Student: The target is a bacterial DUF3850 domain-containing protein: MNHELKIWPQYFARVKDGTKTFEIRNNDRGFQMGDTVLLKEYVPTQVGEPGHYTGEYLARKVGYVYRAEGNSVVFSLMPLDWRVNE

The starting binder is a nanobody: QVKLEESGGGSVQAGGSLRLSCAASGHSISDQIMGWFRQVPGKEREGVARILSYPRYIWYADSVRDRFTISQDNAKNTVYLQMNSLKLEDTAIYYCTLERPKFGDQDDWTYVWGQGTQVTVSS

Folding the sequences together gives this model.
């Protein structure tokens, strides 16, 4: 399955430089191992400034999925060429 | 627990200047979106300025662009709002803010708010 996710600039920078290798999300989208995520850099909405995409993005595979309390999930970010069961 | 504390408010004549400070405690602000809002009693809060140090991003409301400057001193964990050429319509309670994802989810966020500081501009 393919997911498009907004990611704030400070977190996008850390995924890009390889220091942030995971995401935390509400599991309202049913993230599964092997799914593709498109992380789209997004300045969040606030009163008086509508949110907007910067035009930068990164694509990753969902790796290990950990189901946390509060319907949250944590999943690892794998390269696009990563293959489940290999 | 992030805590925000504003200072520097007061009374000033139109055309004057004030500098607001917002000291943060509990967490570093170096990788947080910080900002200022203001509220006139009986009206909704409005965004004034927003800053992210890295990657660098700064935004101003049109009503204050070219008159107000937001800045951040990461060593002091403090955000500033330099307000120049103040007008009567700048009279409001000014709030320092930090934006934070709820439970790590960037599609669902909340503000941390300071207690506010009064700015009064008189003619």
């Amino acid at each position: 399955m393919n997911h498009e996710l907004k990611i704030w600039p400070q977190y996008f920078a850390r995924v890009k430089d390889g220091t942030k290798t995971f995401e935390i999300r509400n599991n309202d989208r049913g993230f599964q191992m092997g799914d593709t995520v498109l992380l789209k850099e997004y300045v969040p909405t606030q009163v008086g400034e509508p949110g907007h995409y910067t035009g930068e993005y990164l694509a990753r595979k969902v790796g290990y999925v950990y189901r946390a309390e509060g319907n949250s999930v944590v999943f690892s970010l794998m390269p696009l060429d990563w293959r489940v069961n290999e | 627990q992030v805590k925000l504390e504003e200072s520097g408010g007061g009374s000033v004549q139109a055309g004057g200047s004030l500098r607001l400070s917002c000291a943060a405690s509990g967490h570093s602000i170096s990788d947080q979106i910080m900002g200022w809002f203001r509220q006139v009693p009986g009206k909704e809060r409005e965004g004034v300025a927003r800053i992210l140090s890295y990657p660098r991003y700064i935004w101003y409301a049109d009503s204050v662009r070219d008159r107000f400057t937001i800045s951040q001193d990461n060593a002091k964990n403090t955000v500033y709002l330099q307000m120049n050429s103040l007008k009567l319509e700048d009279t409001a309670i000014y709030y320092c803010t930090l934006e934070r994802p709820k439970f790590g989810d960037q599609d669902d966020w909340t503000y941390v708010w300071g207690q506010g500081t009064q700015v009064t501009v008189s003619s």

How does it sit?

Tutor: Every structure and binding outcome here is computed rather than measured. Numbering is sequential along each chain, with no antibody scheme. The binder's CDR3 gathers around target W8 and Y11 and reaches the basic R25 and R29. CDR2 spans target P9, Q10 and A13 and the loop from V43 to E49, while CDR1 and the framework add contacts.

Student: Each round mutates the best design so far, the parent. What do I33L in CDR1, plus R50F and L52P in CDR2, do to binding?

Tutor: They are predicted to impair it severely. In the parent, I33 touches target P44, R50 forms a salt bridge with target E49, and L52 covers target P9 and Q10. The variant has no reliable pose. Phenylalanine cannot keep the bridge and proline may distort CDR2, but no mutation can be singled out.

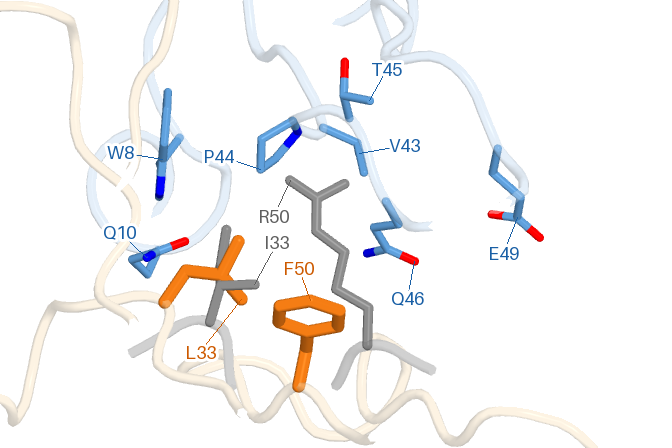
R50F and I33L, with old side chains gray and new ones orange, beside target P44, Q46 and E49 in blue. Each close-up shows one of several predicted models, with close polar atoms joined by dashes; only those that persist from model to model count as bonds in the text.

Student: Which way does affinity move with L52T and W59P in CDR2?

Tutor: Sharply downward, in the prediction. L52 rests on target P9 and Q10, and W59 on target G48 and E49. The variant cannot be placed with confidence, but both replacements offer less nonpolar surface, and proline could strain the backbone.

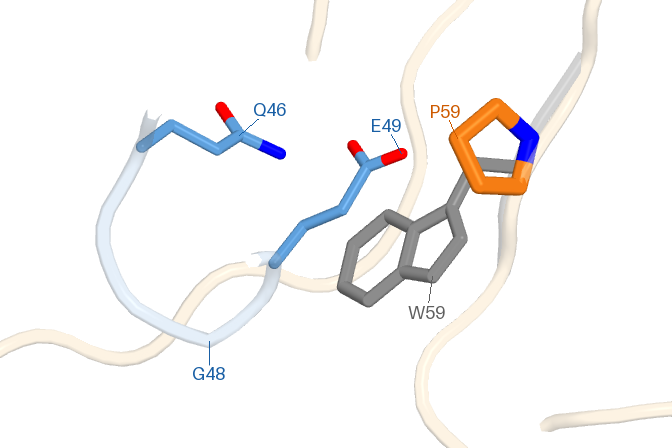
W59P, laid onto the parent's pose, near target Q46, G48 and E49.

Student: Is P101R with D107T, in CDR3, predicted to improve on the parent?

Tutor: No, it is a step backward. P101 lies against target W8 and Y11, and D107 pairs with target R25 and R29. The new contacts are uncertain, though removing an acid and adding a base plausibly suits those arginines poorly.

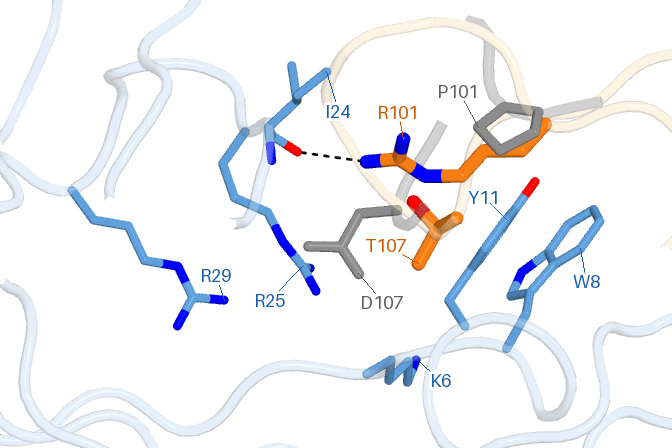
P101R and D107T with target W8, Y11, R25 and R29.

Student: Would Y57F in CDR2 with Y111K in CDR3 lose grip?

Tutor: Yes, the modelled grip loosens. Y57 touches target V43 and H52 and hydrogen-bonds to E49, while Y111 leans on target Q46. Phenylalanine lacks the hydroxyl and lysine the ring, but no dependable pose shows which matters.

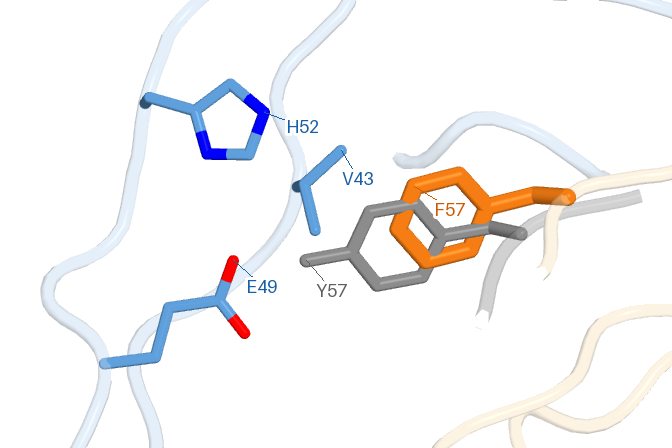
Y57F beside target V43, E49 and H52.

Student: Do I33V in CDR1 and Y54I in CDR2 raise, lower or preserve binding?

Tutor: They lower predicted binding. I33 meets target P44, whereas Y54 only grazes target Q10 and A13. Smaller side chains may leave gaps, although the variant's placement is unresolved.

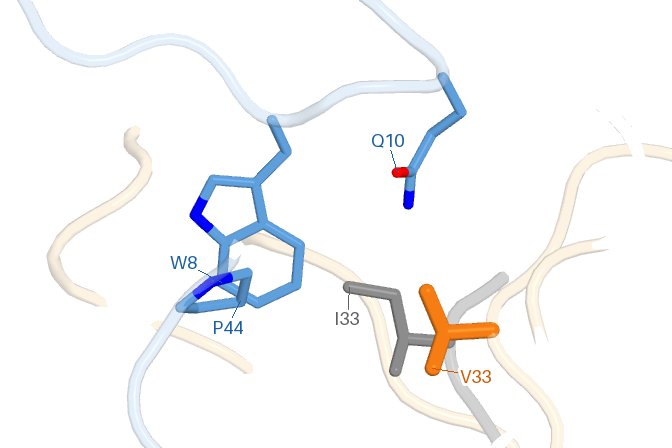
I33V near target W8, Q10 and P44.

Student: Briefly, what about D31Q, Y54Q and Q106E, one in each CDR?

Tutor: Predicted binding suffers badly. D31 has a backbone hydrogen bond to target Q10, and Y54 is peripheral. Q106 nestles among target I7, W8 and Y11, hydrogen-bonding to the W8 backbone and to E23. No clear pose emerges, but glutamate would lose the amide's hydrogen-bond donor and might repel target E23.

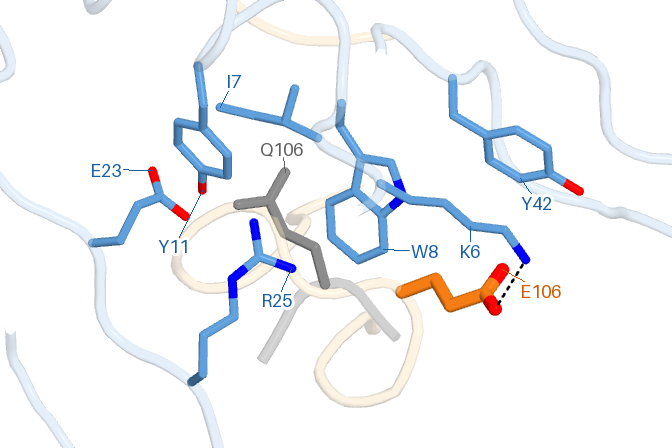
Q106E among target I7, W8, Y11 and E23.

Student: Where does affinity go with R50N in CDR2 and W109Y in CDR3?

Tutor: Strongly upward, by prediction, and this becomes the parent. R50 bonds to the target's P44 backbone and pairs with E49; N50 instead hydrogen-bonds to the target's Q46 backbone. Y109 keeps tryptophan's contact with target W8 and exchanges T45 for a hydrogen bond to Q46. Binder E99 also gains a bond to target Q46, and D107 a salt bridge to target K6, although framework F37 leaves the target loop. The smaller polar pair may fit better around target Q46.

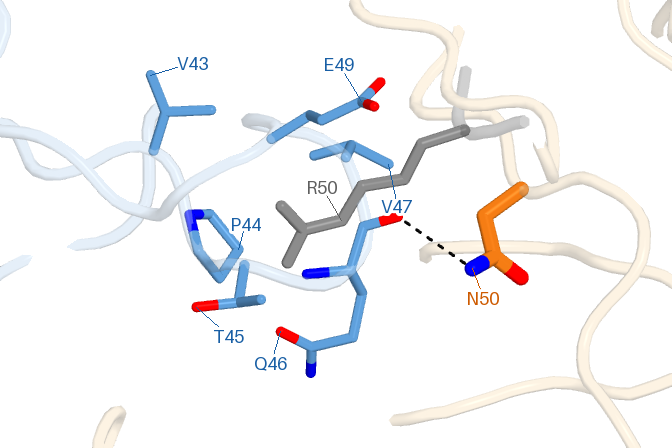
R50N beside target P44, Q46, V47 and E49.

Student: Is N50R in CDR2 with E99Y in CDR3 expected to beat this parent?

Tutor: No, it is a long step backward. R50 regains its old contacts in place of asparagine's bond to the target's Q46 backbone. Y99, like glutamate, touches target W8 and bonds to Q46. Binder Y57 loses target P9, and D107 loses target K6, so the added bulk may shift the fit. Restoring a salt bridge is no guarantee of improvement.

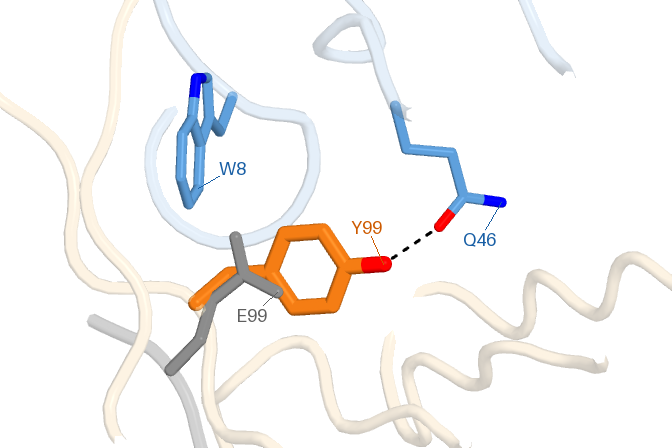
E99Y with target W8 and Q46.

Student: Would P55L in CDR2 and P101H in CDR3 loosen the hold?

Tutor: Yes, the predicted hold weakens greatly. P55 sits against target P9 and Q10, and P101 against target W8 and Y11. These prolines may both brace their loops and supply compact packing surfaces; their replacements yield no trustworthy pose.

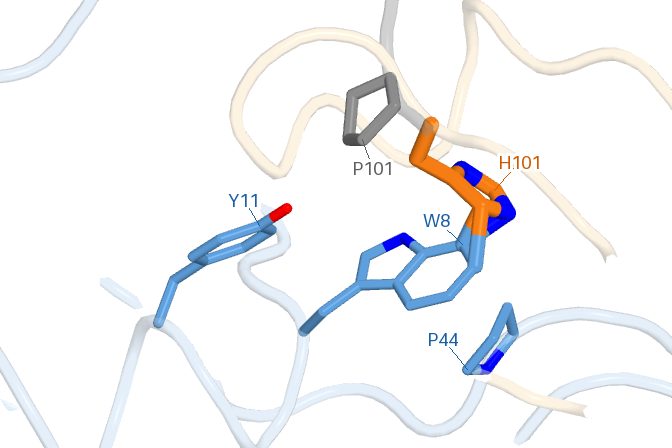
P101H near target W8, Y11 and P44.

Student: Does binding rise, fall or hold with P101V, F103M and G104R in CDR3?

Tutor: It is predicted to fall steeply. The proline against target W8 and Y11 is removed again, while F103 and G104 only brush the target around I24. Arginine might be unwelcome beside target R25, but with the pose uncertain, that is conjecture.

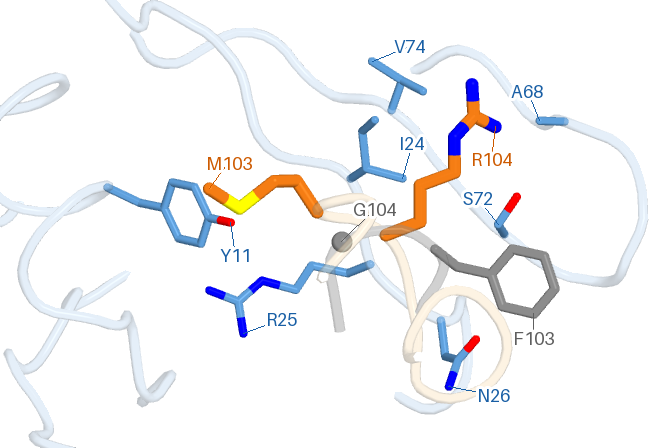
G104R and F103M, laid onto the parent's pose, near target I24, R25 and N26.

Student: What is the effect of D31N in CDR1 and Y109F in CDR3?

Tutor: They greatly impair predicted binding. D31 bonds to target Q10 through its backbone, which asparagine could also do. Y109 touches target W8 and hydrogen-bonds to Q46, so the missing hydroxyl is a suspect. However, the variant lacks a credible pose, and neither mutation appears alone.

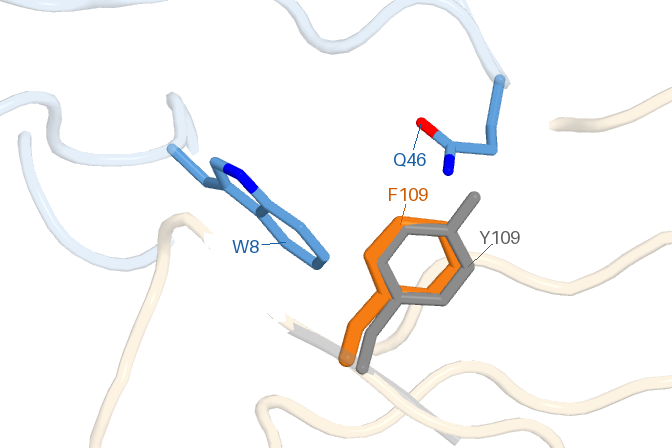
Y109F beside target W8 and Q46.

Student: Which direction does affinity take with E99Q, K102I and G104F in CDR3?

Tutor: Upward in the prediction, so all three carry forward. Q99 keeps glutamate's contact with target W8 and bond to Q46, adding contact with P44 and a bond to the T45 backbone, perhaps because an amide can donate hydrogen bonds. F104 lies across target I24, R25 and S72, a surface glycine scarcely reaches. Binder position 102 has no stable contact either way. The credit cannot be divided.

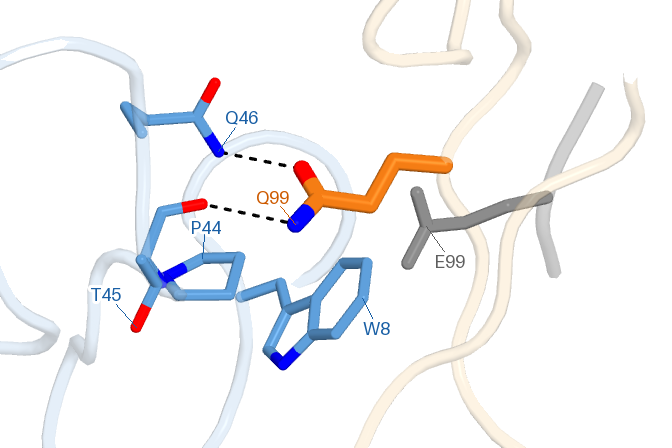
E99Q among target W8, P44, T45 and Q46.

Student: Would L52I in CDR2 with Y111S in CDR3 be a predicted improvement?

Tutor: No, a setback. I52 keeps leucine's contact with target Q10 and adds V47, while S111 gives up a faint touch on target T45. Other contacts appear in CDR1, but Q99 loses target P44 and its bond to the T45 backbone, which may outweigh the gains.

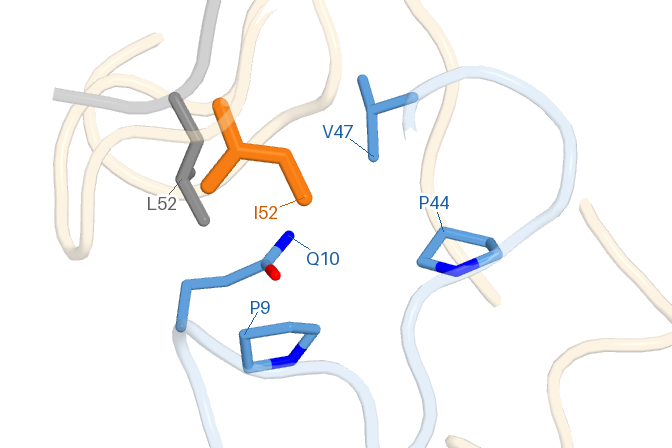
L52I near target P9, Q10 and V47.

Student: Would the grip slip with Q99Y and Q106D in CDR3?

Tutor: Yes, the computed grip is far looser. Y99 retains only packing against target Q46, without glutamine's hydrogen bonds. D106 still bonds to target W8 through its own backbone, but loses the other bond to W8 and the packing against I7, W8 and Y11. Aspartate is probably too short, and its side chain lacks a donor.

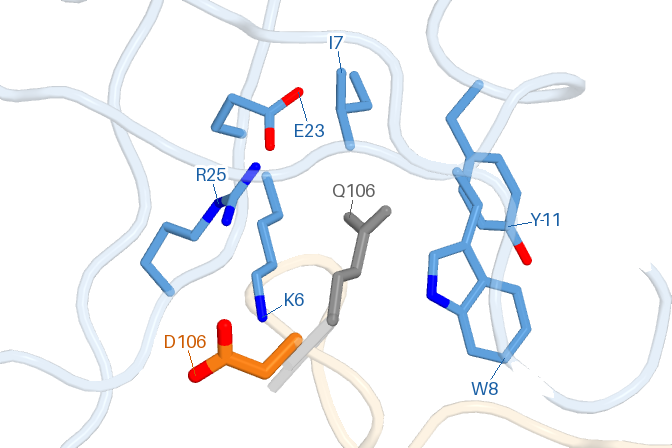
Q106D with target I7, W8, Y11 and E23.

Student: Do Y57L in CDR2 and F103G in CDR3 raise, lower or maintain binding?

Tutor: They raise predicted binding, giving a new parent. L57 touches target P9 just as tyrosine does, and position 103 has no lasting contact before or after. Binder D105 gains hydrogen bonds to target N26. Glycine may let CDR3 settle there, but the mutated residues' own contacts do not explain the gain.

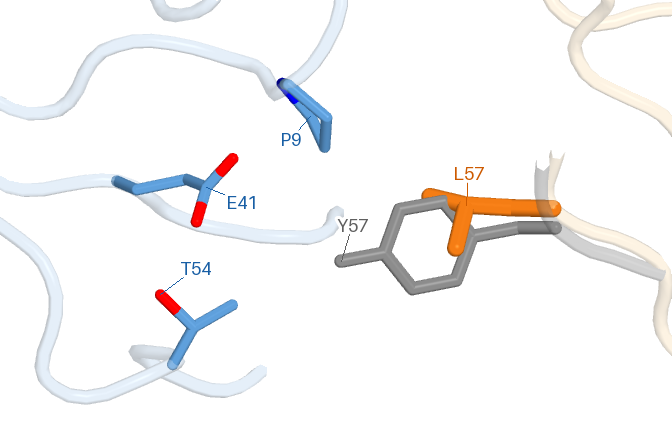
Y57L near target P9, E41 and T54.

Student: How about N50V in CDR2 with Q99V in CDR3?

Tutor: They impair modelled binding, so the parent stays. N50 by now bonds to the target's V47 backbone, and Q99 to the target's T45 backbone and Q46. V50 merely touches target V47, and V99 target W8 and T45. Valine's side chain cannot hydrogen-bond, and new bonds from binder Y109 and Y111 to target T45 apparently do not compensate.

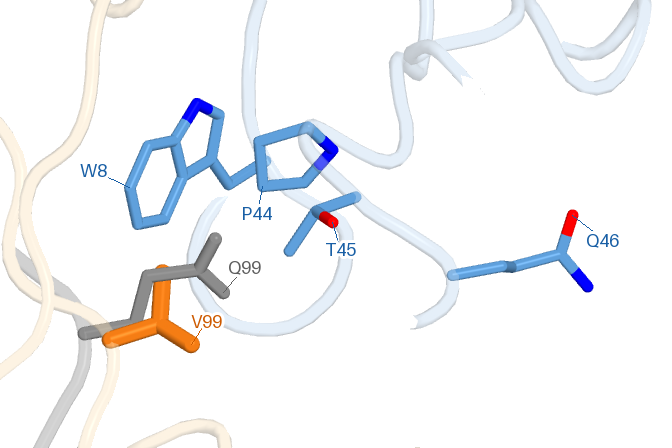
Q99V beside target W8, P44, T45 and Q46.

Student: Which design is best overall?

Tutor: The one carrying R50N, Y57L, E99Q, K102I, F103G, G104F and W109Y. It is predicted to bind far better than the start, with a confidently modelled interface: QVKLEESGGGSVQAGGSLRLSCAASGHSISDQIMGWFRQVPGKEREGVANILSYPRLIWYADSVRDRFTISQDNAKNTVYLQMNSLKLEDTAIYYCTLQRPIGFDQDDYTYVWGQGTQVTVSS

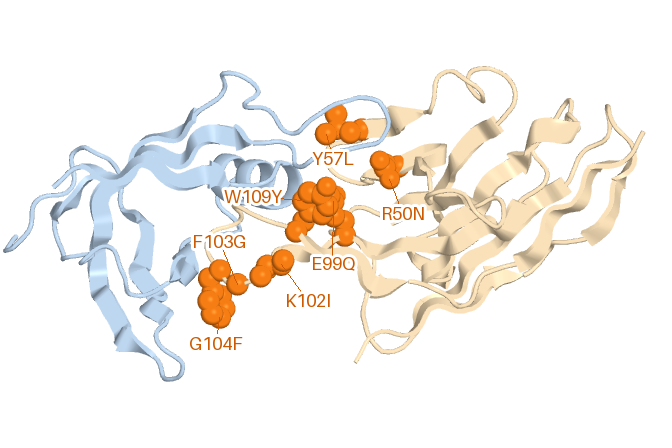
The final complex, with the target pale blue, the binder pale orange and side chains that differ from the start as orange spheres.

Student: What does this target want from a binder?

Tutor: The predictions favor surrounding target W8 with binder Q99, P101, Q106 and Y109, with Q106 bonding to its backbone. Along the target's P44 to V47 loop, they favor neutral amides at binder positions 50 and 99. They also favor an aromatic at 104 against target I24, R25 and S72, and a polar D105 reaching target N26. In CDR2, nonpolar L52, P55 and L57 cover the target around P9 and Q10, while W59 holds the loop near target E49.

They disfavor acids at binder position 106, bulky or purely nonpolar residues at 50 and 99, new prolines in CDR2, and replacing P101. Since every mutation comes with others, these preferences remain inferences from combinations.